The starting design is a 94-residue minibinder that lies against a bacterial putative pterin-4-alpha-carbinolamine dehydratase, mainly along the target's last helix.

Target sequence: MQELCKSQCEPCRVGAPVLPKAEQLQLLEGLDGWQVIEVDGIEQVTKFFDFKNYIQAMEFTNHIAELAEKHGHHPAILTEWGKVTVTWWTHKIKGLHKNDFIMAAHTQEIYHQRIEEALANI

Starting design: QASLFYEFDDDLLRPFKEFYVELKESLRGGASLEDVKAILDPMRALLKDQKKLNGGKRRSYSELSDAEYIFRRAEKKFKKYKRKKSKKSKKKKR

Co-folded model of the target and the binder:
């Protein structure tokens, strides 16, 4: 399994090619529950996360915002009562770059840290 | 921190919590590899059954994903334990 959550984003140049479908599928194998969608011709990778209430959803949102600032790459985040949808794509190339999957892995790791802490306490 | 609070309180996740607790106690108690496997096998079977039951509904997908993560963590703990027992057996064998 790839350790995408340990990778850092690479510089993405204007005109860099979008990630081929075969590579997208390979990277998705390590990202349970993430899927590629297309909005106005632009491929994006997305997942939603469930929470008990709005405050927990907002707390997760804020951690993703911190992640985005740290790495200089930013997602769309939709926060609703009990649910957060996180969507990554690369605006410069109007599609998916490996960085988007790296950020998805970091997003998933933040969510998994909640589970890890709970498992440590039981 | 407390702000990232997670609970195992729904019907899908609660059995996985219970299996994980049993696993931790068994490992701490020095259980045989067979005894630990006897905890993991029902846990694996439960996950497999839940995937079949949930096979068209996206709404519980997050909970099923969480259950799968918990099981993989349990497997990782067992693999680490197995390596320690094997290494101890070869080096000490006492």
């Amino acid at each position: 399994m790839q350790e995408l959550c340990k990778s850092q984003c690479e510089p993405c140049r204007v005109g860099a090619p979008v990630l081929p479908k075969a590579e997208q599928l390979q990277l998705l194998e390590g990202l349970d529950g993430w899927q590629v969608i297309e909005v106005d011709g632009i491929e994006q990778v997305t997942k939603f996360f469930d929470f008990k209430n709005y405050i927990q959803a907002m707390e997760f949102t804020n951690h993703i915002a911190e992640l985005a600032e740290k790495h200089g790459h930013h997602p769309a985040i939709l926060t609703e009562w009990g649910k957060v949808t996180v969507t990554w794509w690369t605006h410069k190339i109007k599609g998916l770059h490996k960085n988007d999957f790296i950020m998805a892995a970091h997003t998933q790791e933040i969510y998994h840290q909640r589970i890890e802490e709970a498992l440590a306490n039981i | 921190q407390a702000s990232l609070f997670y609970e195992f309180d729904d019907d899908l996740l609660r059995p996985f919590k219970e299996f994980y607790v049993e696993l931790k106690e068994s490992l701490r108690g020095g259980a045989s590899l067979e005894d630990v496997k006897a905890i993991l096998d029902p846990m694996r079977a439960l996950l497999k059954d839940q995937k079949k039951l949930n096979g068209g509904k996206r709404r519980s997908y997050s909970e099923l994903s969480d259950a799968e993560y918990i099981f993989r963590r349990a497997e990782k703990k067992f693999k680490k334990y197995k390596r320690k027992k094997s290494k101890k057996s070869k080096k000490k064998k006492r």

The binder's opening loop runs past the target's Lys52, Arg114 and Ala118. Its first helix meets the target's tail around Ile122, and its third helix follows the stretch from Tyr111 to Leu119. All structures and outcomes here are computer predictions, with nothing measured at the bench.

## Lys17 and Tyr69

What happens on changing the binder's lysine 17 to isoleucine and tyrosine 69 to threonine? Lys17 rests on the target's Ile122, while Tyr69 covers His112, Ile115 and Glu116 and hydrogen-bonds to that glutamate.

The design scores far below the start and finds no reliable placement. Threonine may be too small to replace the ring, though either swap could be responsible.

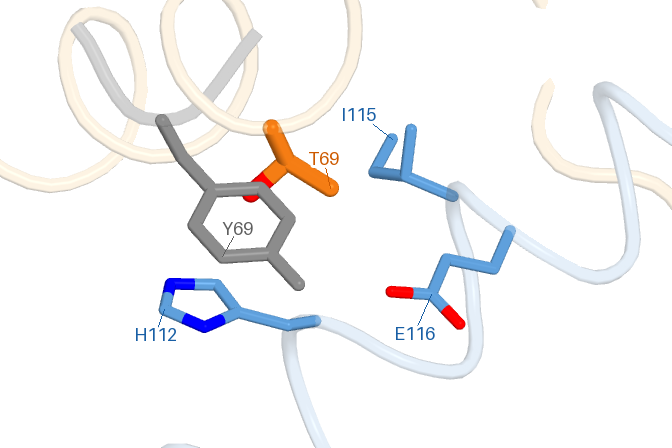
Tyrosine 69 to threonine beside His112, Ile115 and Glu116, with the old side chain gray, the new one orange and target residues blue. Here and below, any dashes link polar atoms that lie close in one sampled model; only those that persist from model to model count as bonds in the text.

## Tyr6 and Tyr61

Can other rings serve, with tyrosine 6 to histidine and tyrosine 61 to tryptophan? Tyr6 lies against the target's Arg114, Ile115 and Ala118, and Tyr61 touches Gly33 and hydrogen-bonds to its backbone.

This pair lands far below the start. The binder shifts, His6 only grazes the target's Lys52, Trp61 has no lasting contact, and neighboring loop contacts disappear. Histidine, smaller and more polar, may fit the Tyr6 site poorly.

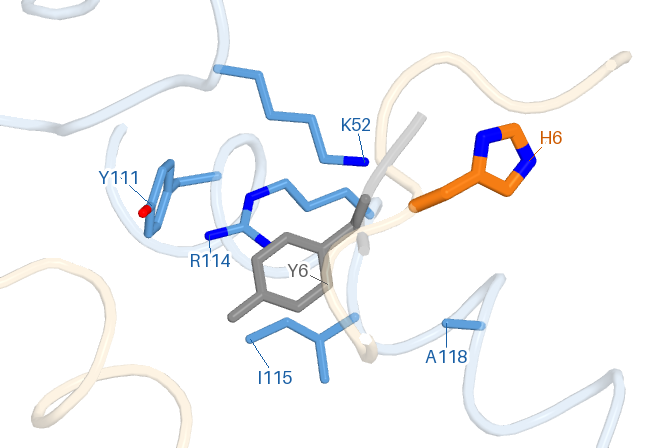
Tyrosine 6 to histidine, with the target's Lys52, Arg114, Ile115 and Ala118.

## Phe8 and Glu68

How does the binder take phenylalanine 8 to glutamate with glutamate 68 to aspartate? Phe8 sits on the target's Ala118, Leu119 and Ile122, and Glu68 is near the like-charged Asp32.

It scores below the start. Asp68 has no steady contact, and Glu8 merely brushes the target's Lys52. The shifted binder gains salt bridges elsewhere, but these apparently cannot repay the loss of a ring from a greasy patch.

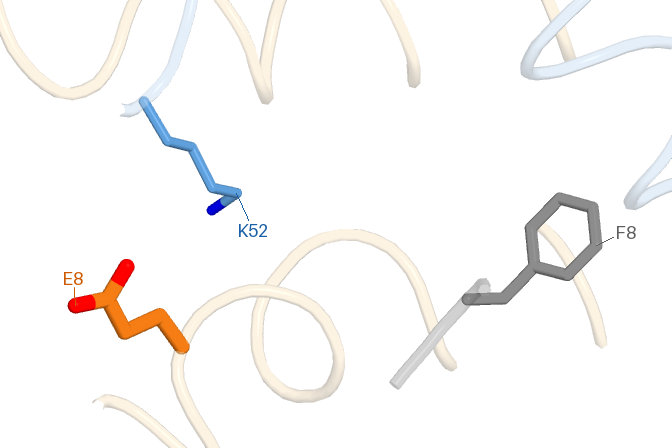
Phenylalanine 8 to glutamate near the target's Lys52, with the old binder overlaid on the new pose.

## Asp9 and Gly29

What about aspartate 9 to valine and glycine 29 to alanine? Asp9 forms a salt bridge with the target's Lys52, while Gly29, in the first helix, has no stable contact.

The result falls far below the start. Neither new residue holds the target, and the binder also loses the Phe5 bond to Arg114 and the Phe8 contact with Ile122. The salt bridge may help position the whole loop.

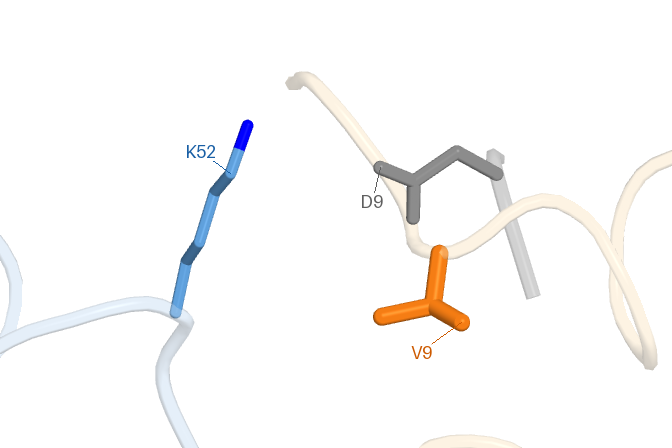
Aspartate 9 to valine, with the target's Lys52.

## Tyr20 and Arg73

Where do tyrosine 20 to glutamate and arginine 73 to tyrosine lead? Tyr20 presses on the target's Leu119 and Ile122. Arg73 touches Leu119 and pairs with Glu116.

They score far below the start, with no dependable pose. A charge facing two hydrophobic side chains is a plausible cause, although the new ring at 73 could contribute.

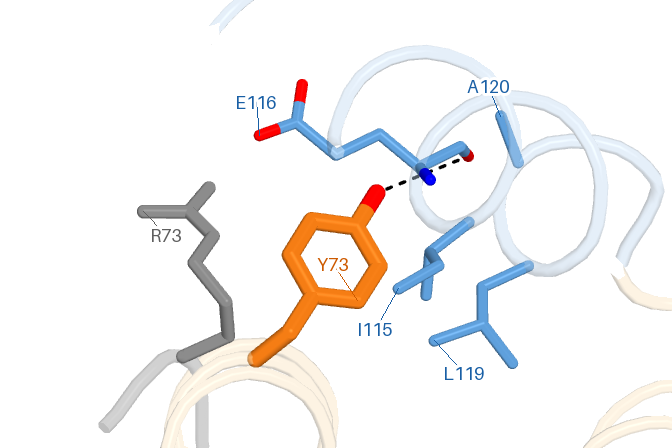
Arginine 73 to tyrosine, with the target's Ile115, Glu116, Leu119 and Ala120.

## Phe8 and Arg72

How does phenylalanine 8 to glutamate fare alongside arginine 72 to glutamate? Phe8 covers the target's hydrophobic tail, whereas Arg72 has no persistent partner.

This design comes in far below the start. The binder moves, Glu8 holds nothing, and Tyr6 leaves the target's Arg114 and Ile115. Glu72 now sits near the target's Asp32, so repulsion may add to the lost packing.

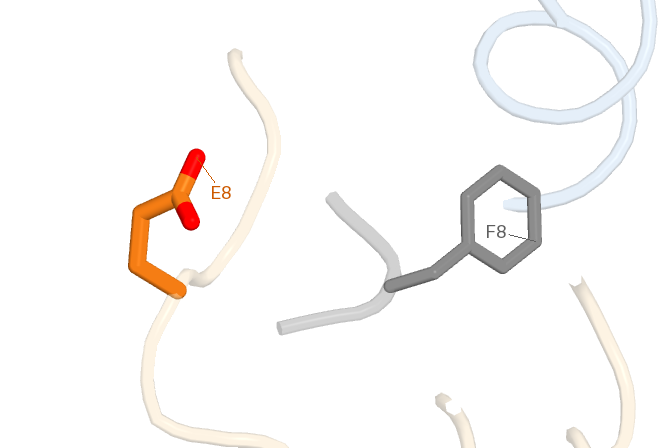
Phenylalanine 8 to glutamate, with the old binder overlaid on the new pose and no target residue near enough to draw.

## Tyr6 and Asp66

What follows from tyrosine 6 to histidine with aspartate 66 to serine? Both old residues touch the target's Ile115, and Asp66 also lies against Tyr111 and hydrogen-bonds to it.

The score is far below the start's. In a shifted pose, His6 skims the target's Gln56 and Arg114, and Ser66 scarcely reaches Tyr111 and Ile115. Both replacements seem too small to maintain the grip on this helix.

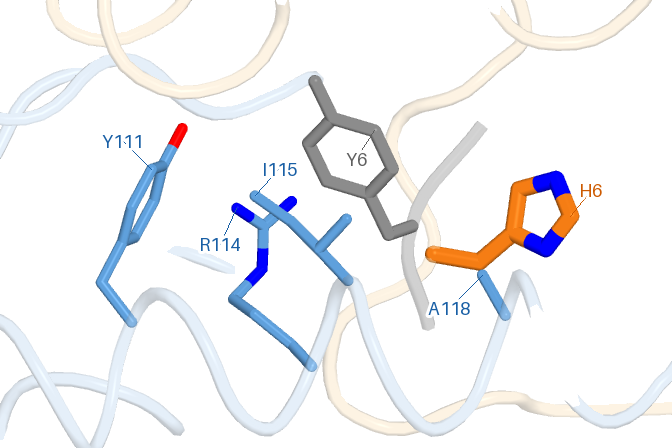
Tyrosine 6 to histidine, with the target's Tyr111, Arg114, Ile115 and Ala118.

## Tyr61 and Arg72

What do tyrosine 61 to arginine and arginine 72 to tyrosine do? Of the old pair, only Tyr61 holds the target, at Gly33.

The design scores about level with the start, which remains the best design so far. Neither new residue makes a steady contact, so the Gly33 bond looks dispensable. That points to histidine 6 as the likelier problem when it accompanied tryptophan 61.

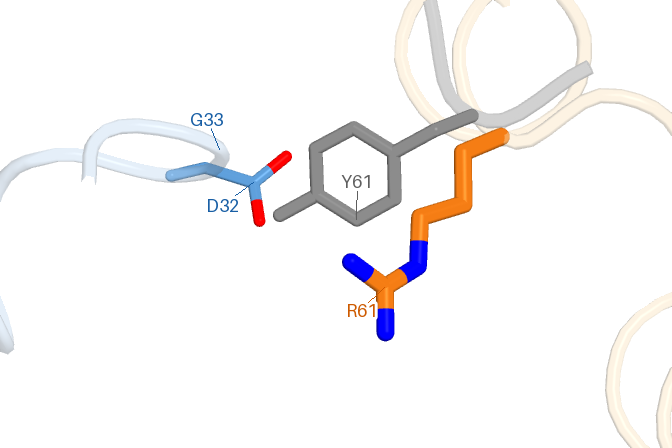
Tyrosine 61 to arginine, with the target's Asp32 and Gly33.

## Tyr6 and Val21

How do tyrosine 6 to leucine and valine 21 to phenylalanine compare? Tyr6 spans the target's Arg114, Ile115 and Ala118, and Val21 meets Ile122.

Together they score far below the start. Phe21 still touches the target's Ile122, but Leu6 only brushes Lys52, and the binder's Phe5, Phe8 and Lys17 all shed contacts. Hydrophobicity alone seems insufficient at position 6, though the larger Phe21 may also crowd its neighbors.

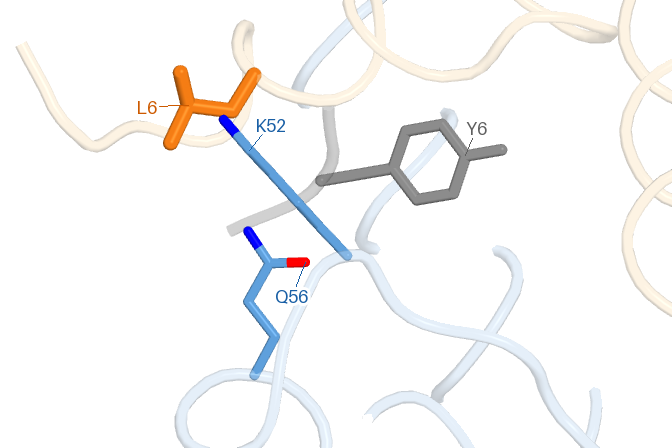
Tyrosine 6 to leucine near the target's Lys52 and Gln56, with the old binder overlaid on the new pose.

## Arg59 and Tyr69

What comes of arginine 59 to tyrosine and tyrosine 69 to phenylalanine? Arg59 grazes the target's Asp50, and Tyr69 lies across His112, Ile115 and Glu116, hydrogen-bonding to the last.

The design scores above the start and becomes the best design so far, so both swaps carry forward. Tyr59 has no steady contact. Phe69 keeps the packing without the hydrogen bond, suggesting that the ring matters more than the hydroxyl. The contacts do not show which swap brings the gain.

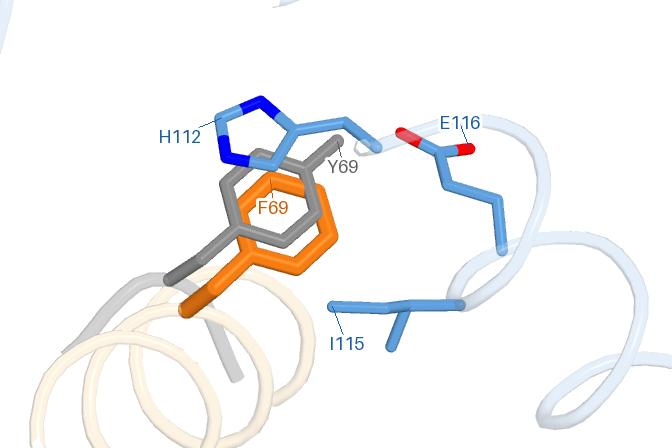
Tyrosine 69 to phenylalanine, with the target's His112, Ile115 and Glu116.

## Asp66 and Lys76

How does the third helix respond to aspartate 66 to isoleucine and lysine 76 to leucine? Asp66 bonds to the target's Tyr111 and touches Ile115, while Lys76 has no regular partner.

The score drops far below the best design so far. Ile66 touches both target residues but cannot make the hydrogen bond, and the binder shifts, loosening Phe5 and Tyr6. Serine also lacked that bond, so it may help set the pose.

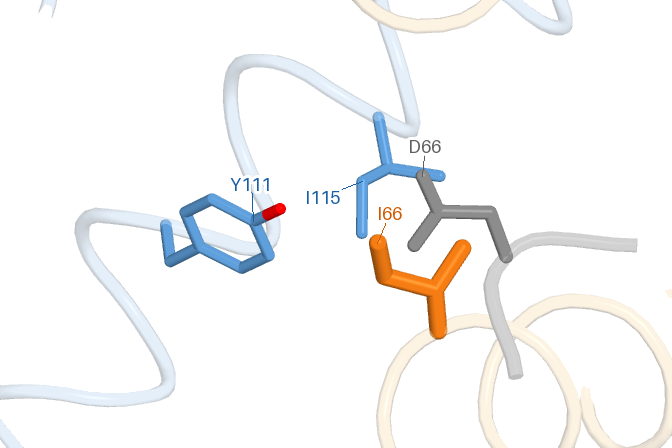
Aspartate 66 to isoleucine, with the target's Tyr111 and Ile115.

## Glu7 and Tyr20

What is the effect of glutamate 7 to glutamine and tyrosine 20 to phenylalanine? Glu7 lightly touches the target's Lys52, and Tyr20 rests on Leu119 and Ile122.

This one scores below the best design so far. Both new residues keep the old contacts, which leaves the decline unexplained. Removing a negative charge near the target's Lys52 or losing the hydroxyl could each matter.

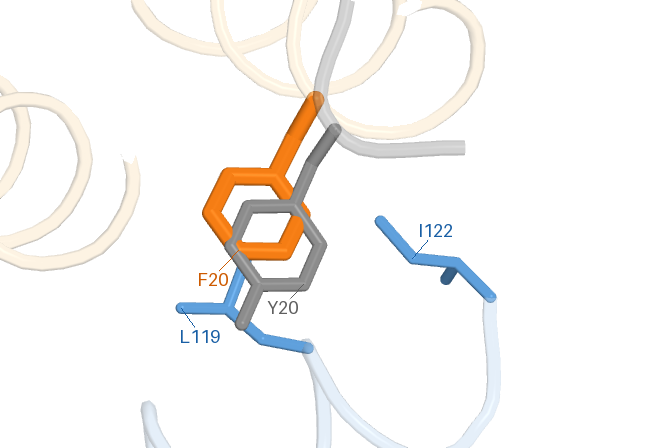
Tyrosine 20 to phenylalanine, with the target's Leu119 and Ile122.

## Leu4 and Phe8

What if the loop takes leucine 4 to tyrosine and phenylalanine 8 to leucine? Leu4 now nestles against the target's Glu59, His63 and Arg114, and Phe8 against Ala118, Leu119 and Ile122.

The pair ends far below the best design so far. Tyr4 moves to the target's Ile55, Leu8 no longer reaches Ile122, and the binder's Phe5 loses its backbone bond. The loop probably depends on side chains of the original shapes.

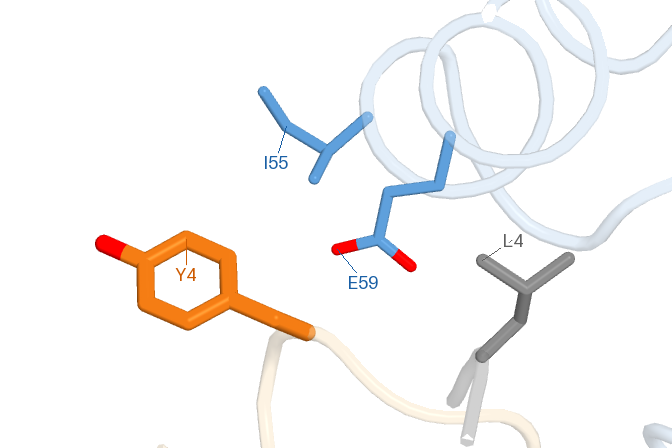
Leucine 4 to tyrosine near the target's Ile55 and Glu59, with the old binder overlaid on the new pose.

## Asp10 and Arg73

How do aspartate 10 to serine and arginine 73 to glutamine turn out? Asp10 has no lasting contact, while Arg73 leans on the target's Leu119 and forms a salt bridge with Glu116.

They score above the best design so far, and both are kept. Gln73 retains only the Leu119 contact, so that salt bridge appears optional. Ser10 holds nothing, but the binder's Glu7 gains a salt bridge to the target's Lys52. A subtly rearranged loop may explain the gain, though neither swap is tested alone.

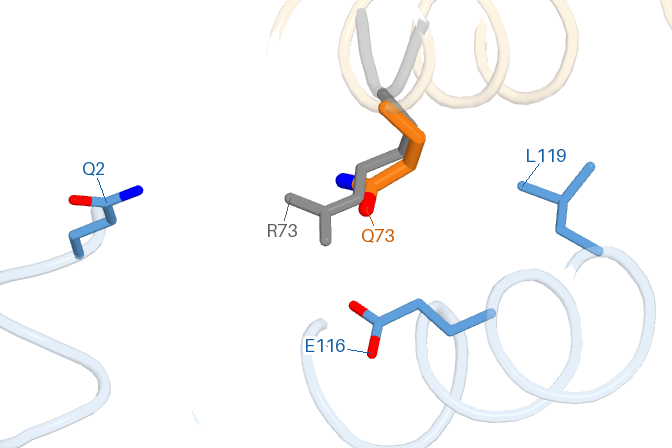
Arginine 73 to glutamine, with the target's Gln2, Glu116 and Leu119.

## Gln1 and Phe8

What results from glutamine 1 to aspartate and phenylalanine 8 to isoleucine? Gln1 brushes the target's His63, and Phe8 stretches from Ala118 to Ile122.

The outcome is below the best design so far. Asp1 has no steady contact, and the binder's Glu7 stops packing against Lys52. Like leucine, Ile8 meets the target's Ala118 and Leu119 but misses Ile122, suggesting that the ring's reach matters.

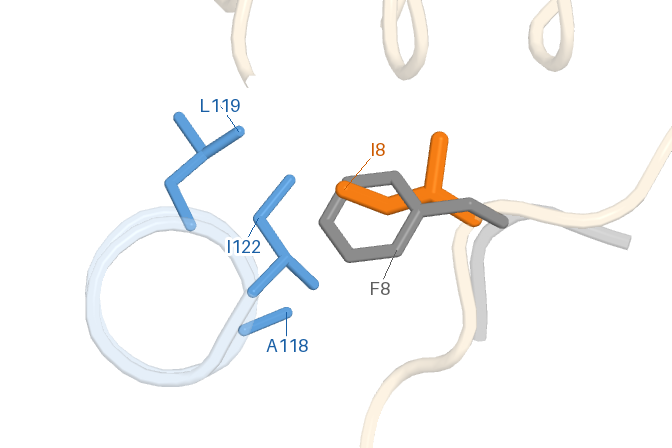
Phenylalanine 8 to isoleucine, with the target's Ala118, Leu119 and Ile122.

## Phe5 and Tyr20

How does phenylalanine 5 to asparagine combine with tyrosine 20 to phenylalanine? Phe5 makes a backbone hydrogen bond to the target's Arg114, and Tyr20 covers Leu119 and Ile122.

The combination scores below the best design so far. Phe20 keeps its contacts, but Asn5 only skims the target's Gln56 and Arg114, and the binder's Ser65 loses a bond to Asp32. Phe5 may help shape the loop, although Phe20, present in both declines, may share the blame.

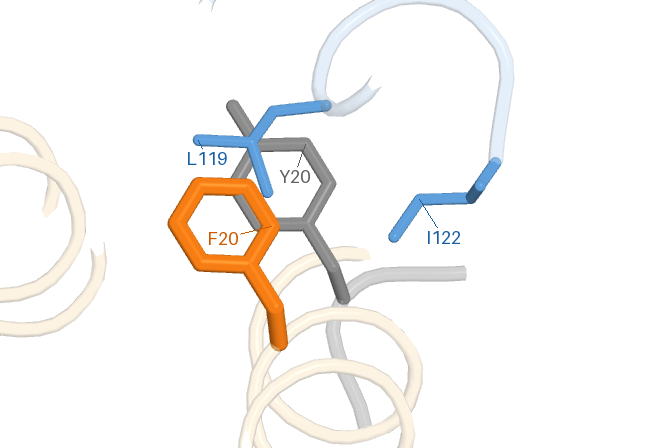
Tyrosine 20 to phenylalanine beside the target's Leu119 and Ile122.

## Ser3 and Ser62

What happens with serine 3 to arginine and serine 62 to tyrosine? Ser3 just reaches the target's Glu59, and Ser62 sits against Asp50.

The design scores far below the best design so far. Arg3 grazes the target's Glu59 and His63, Tyr62 stays on Asp50, and the binder's Ser65 loses its bond to Asp32. These small changes hardly explain so large a drop, though the added bulk may fit poorly.

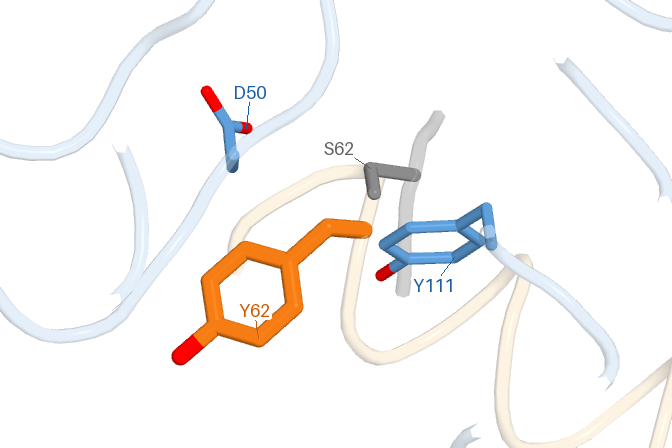
Serine 62 to tyrosine, with the target's Asp50 and Tyr111.

## Asp9 and Lys24

Where does aspartate 9 to valine with lysine 24 to asparagine land? Asp9 pairs with the target's Lys52, and Lys24 hydrogen-bonds to the backbone of Leu119, Ala120 and Ile122.

It scores below the best design so far, despite new contacts with the target's Phe48. Val9 again holds nothing, and Asn24 bonds only to Ile122. Lysine's length and charge probably suit the exposed carbonyls at the helix end, but the lost salt bridge may count too.

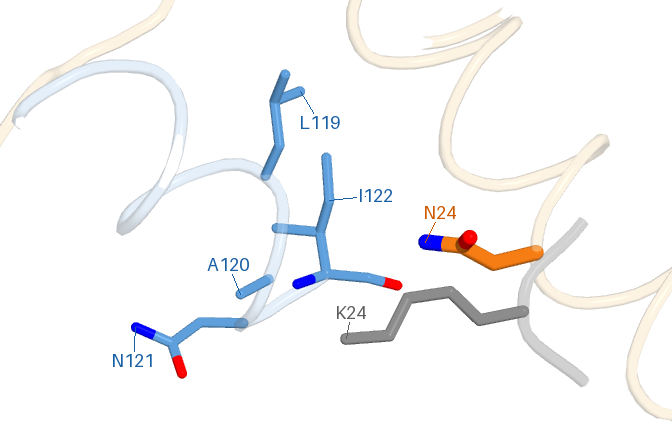
Lysine 24 to asparagine, with the target's Leu119, Ala120, Asn121 and Ile122.

## The design and its target

The best design overall carries aspartate 10 to serine, arginine 59 to tyrosine, tyrosine 69 to phenylalanine and arginine 73 to glutamine. It scores above the start, with a confidently predicted interface.

Final design: QASLFYEFDSDLLRPFKEFYVELKESLRGGASLEDVKAILDPMRALLKDQKKLNGGKRYSYSELSDAEFIFRQAEKKFKKYKRKKSKKSKKKKR

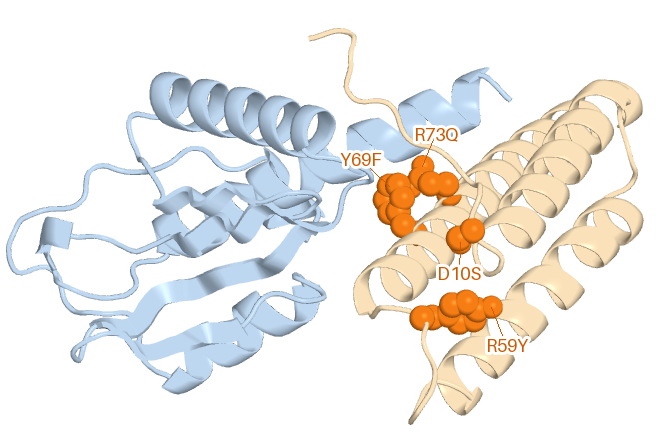
The final complex, with the target pale blue, the binder pale orange and the changed side chains as orange spheres.

The predictions favor broad rings along the target's last helix: the binder's Tyr6 over Arg114 to Ala118, Phe8 and Tyr20 on Leu119 and Ile122, and Phe69 across His112, Ile115 and Glu116. Around them, they favor Asp66 bonding to the target's Tyr111, Glu7 and Asp9 facing Lys52, and Lys24 capping the helix end. Leu4 and Phe5 appear to steady the binder's loop, while bonds to the target's Gly33 and Glu116 seem optional.

Since every swap came paired, these preferences are inferences. They argue against shrinking the rings, putting charges on the hydrophobic tail, replacing the polar anchors with greasy or shorter side chains, and adding bulk at binder positions 3, 4, 21 or 62.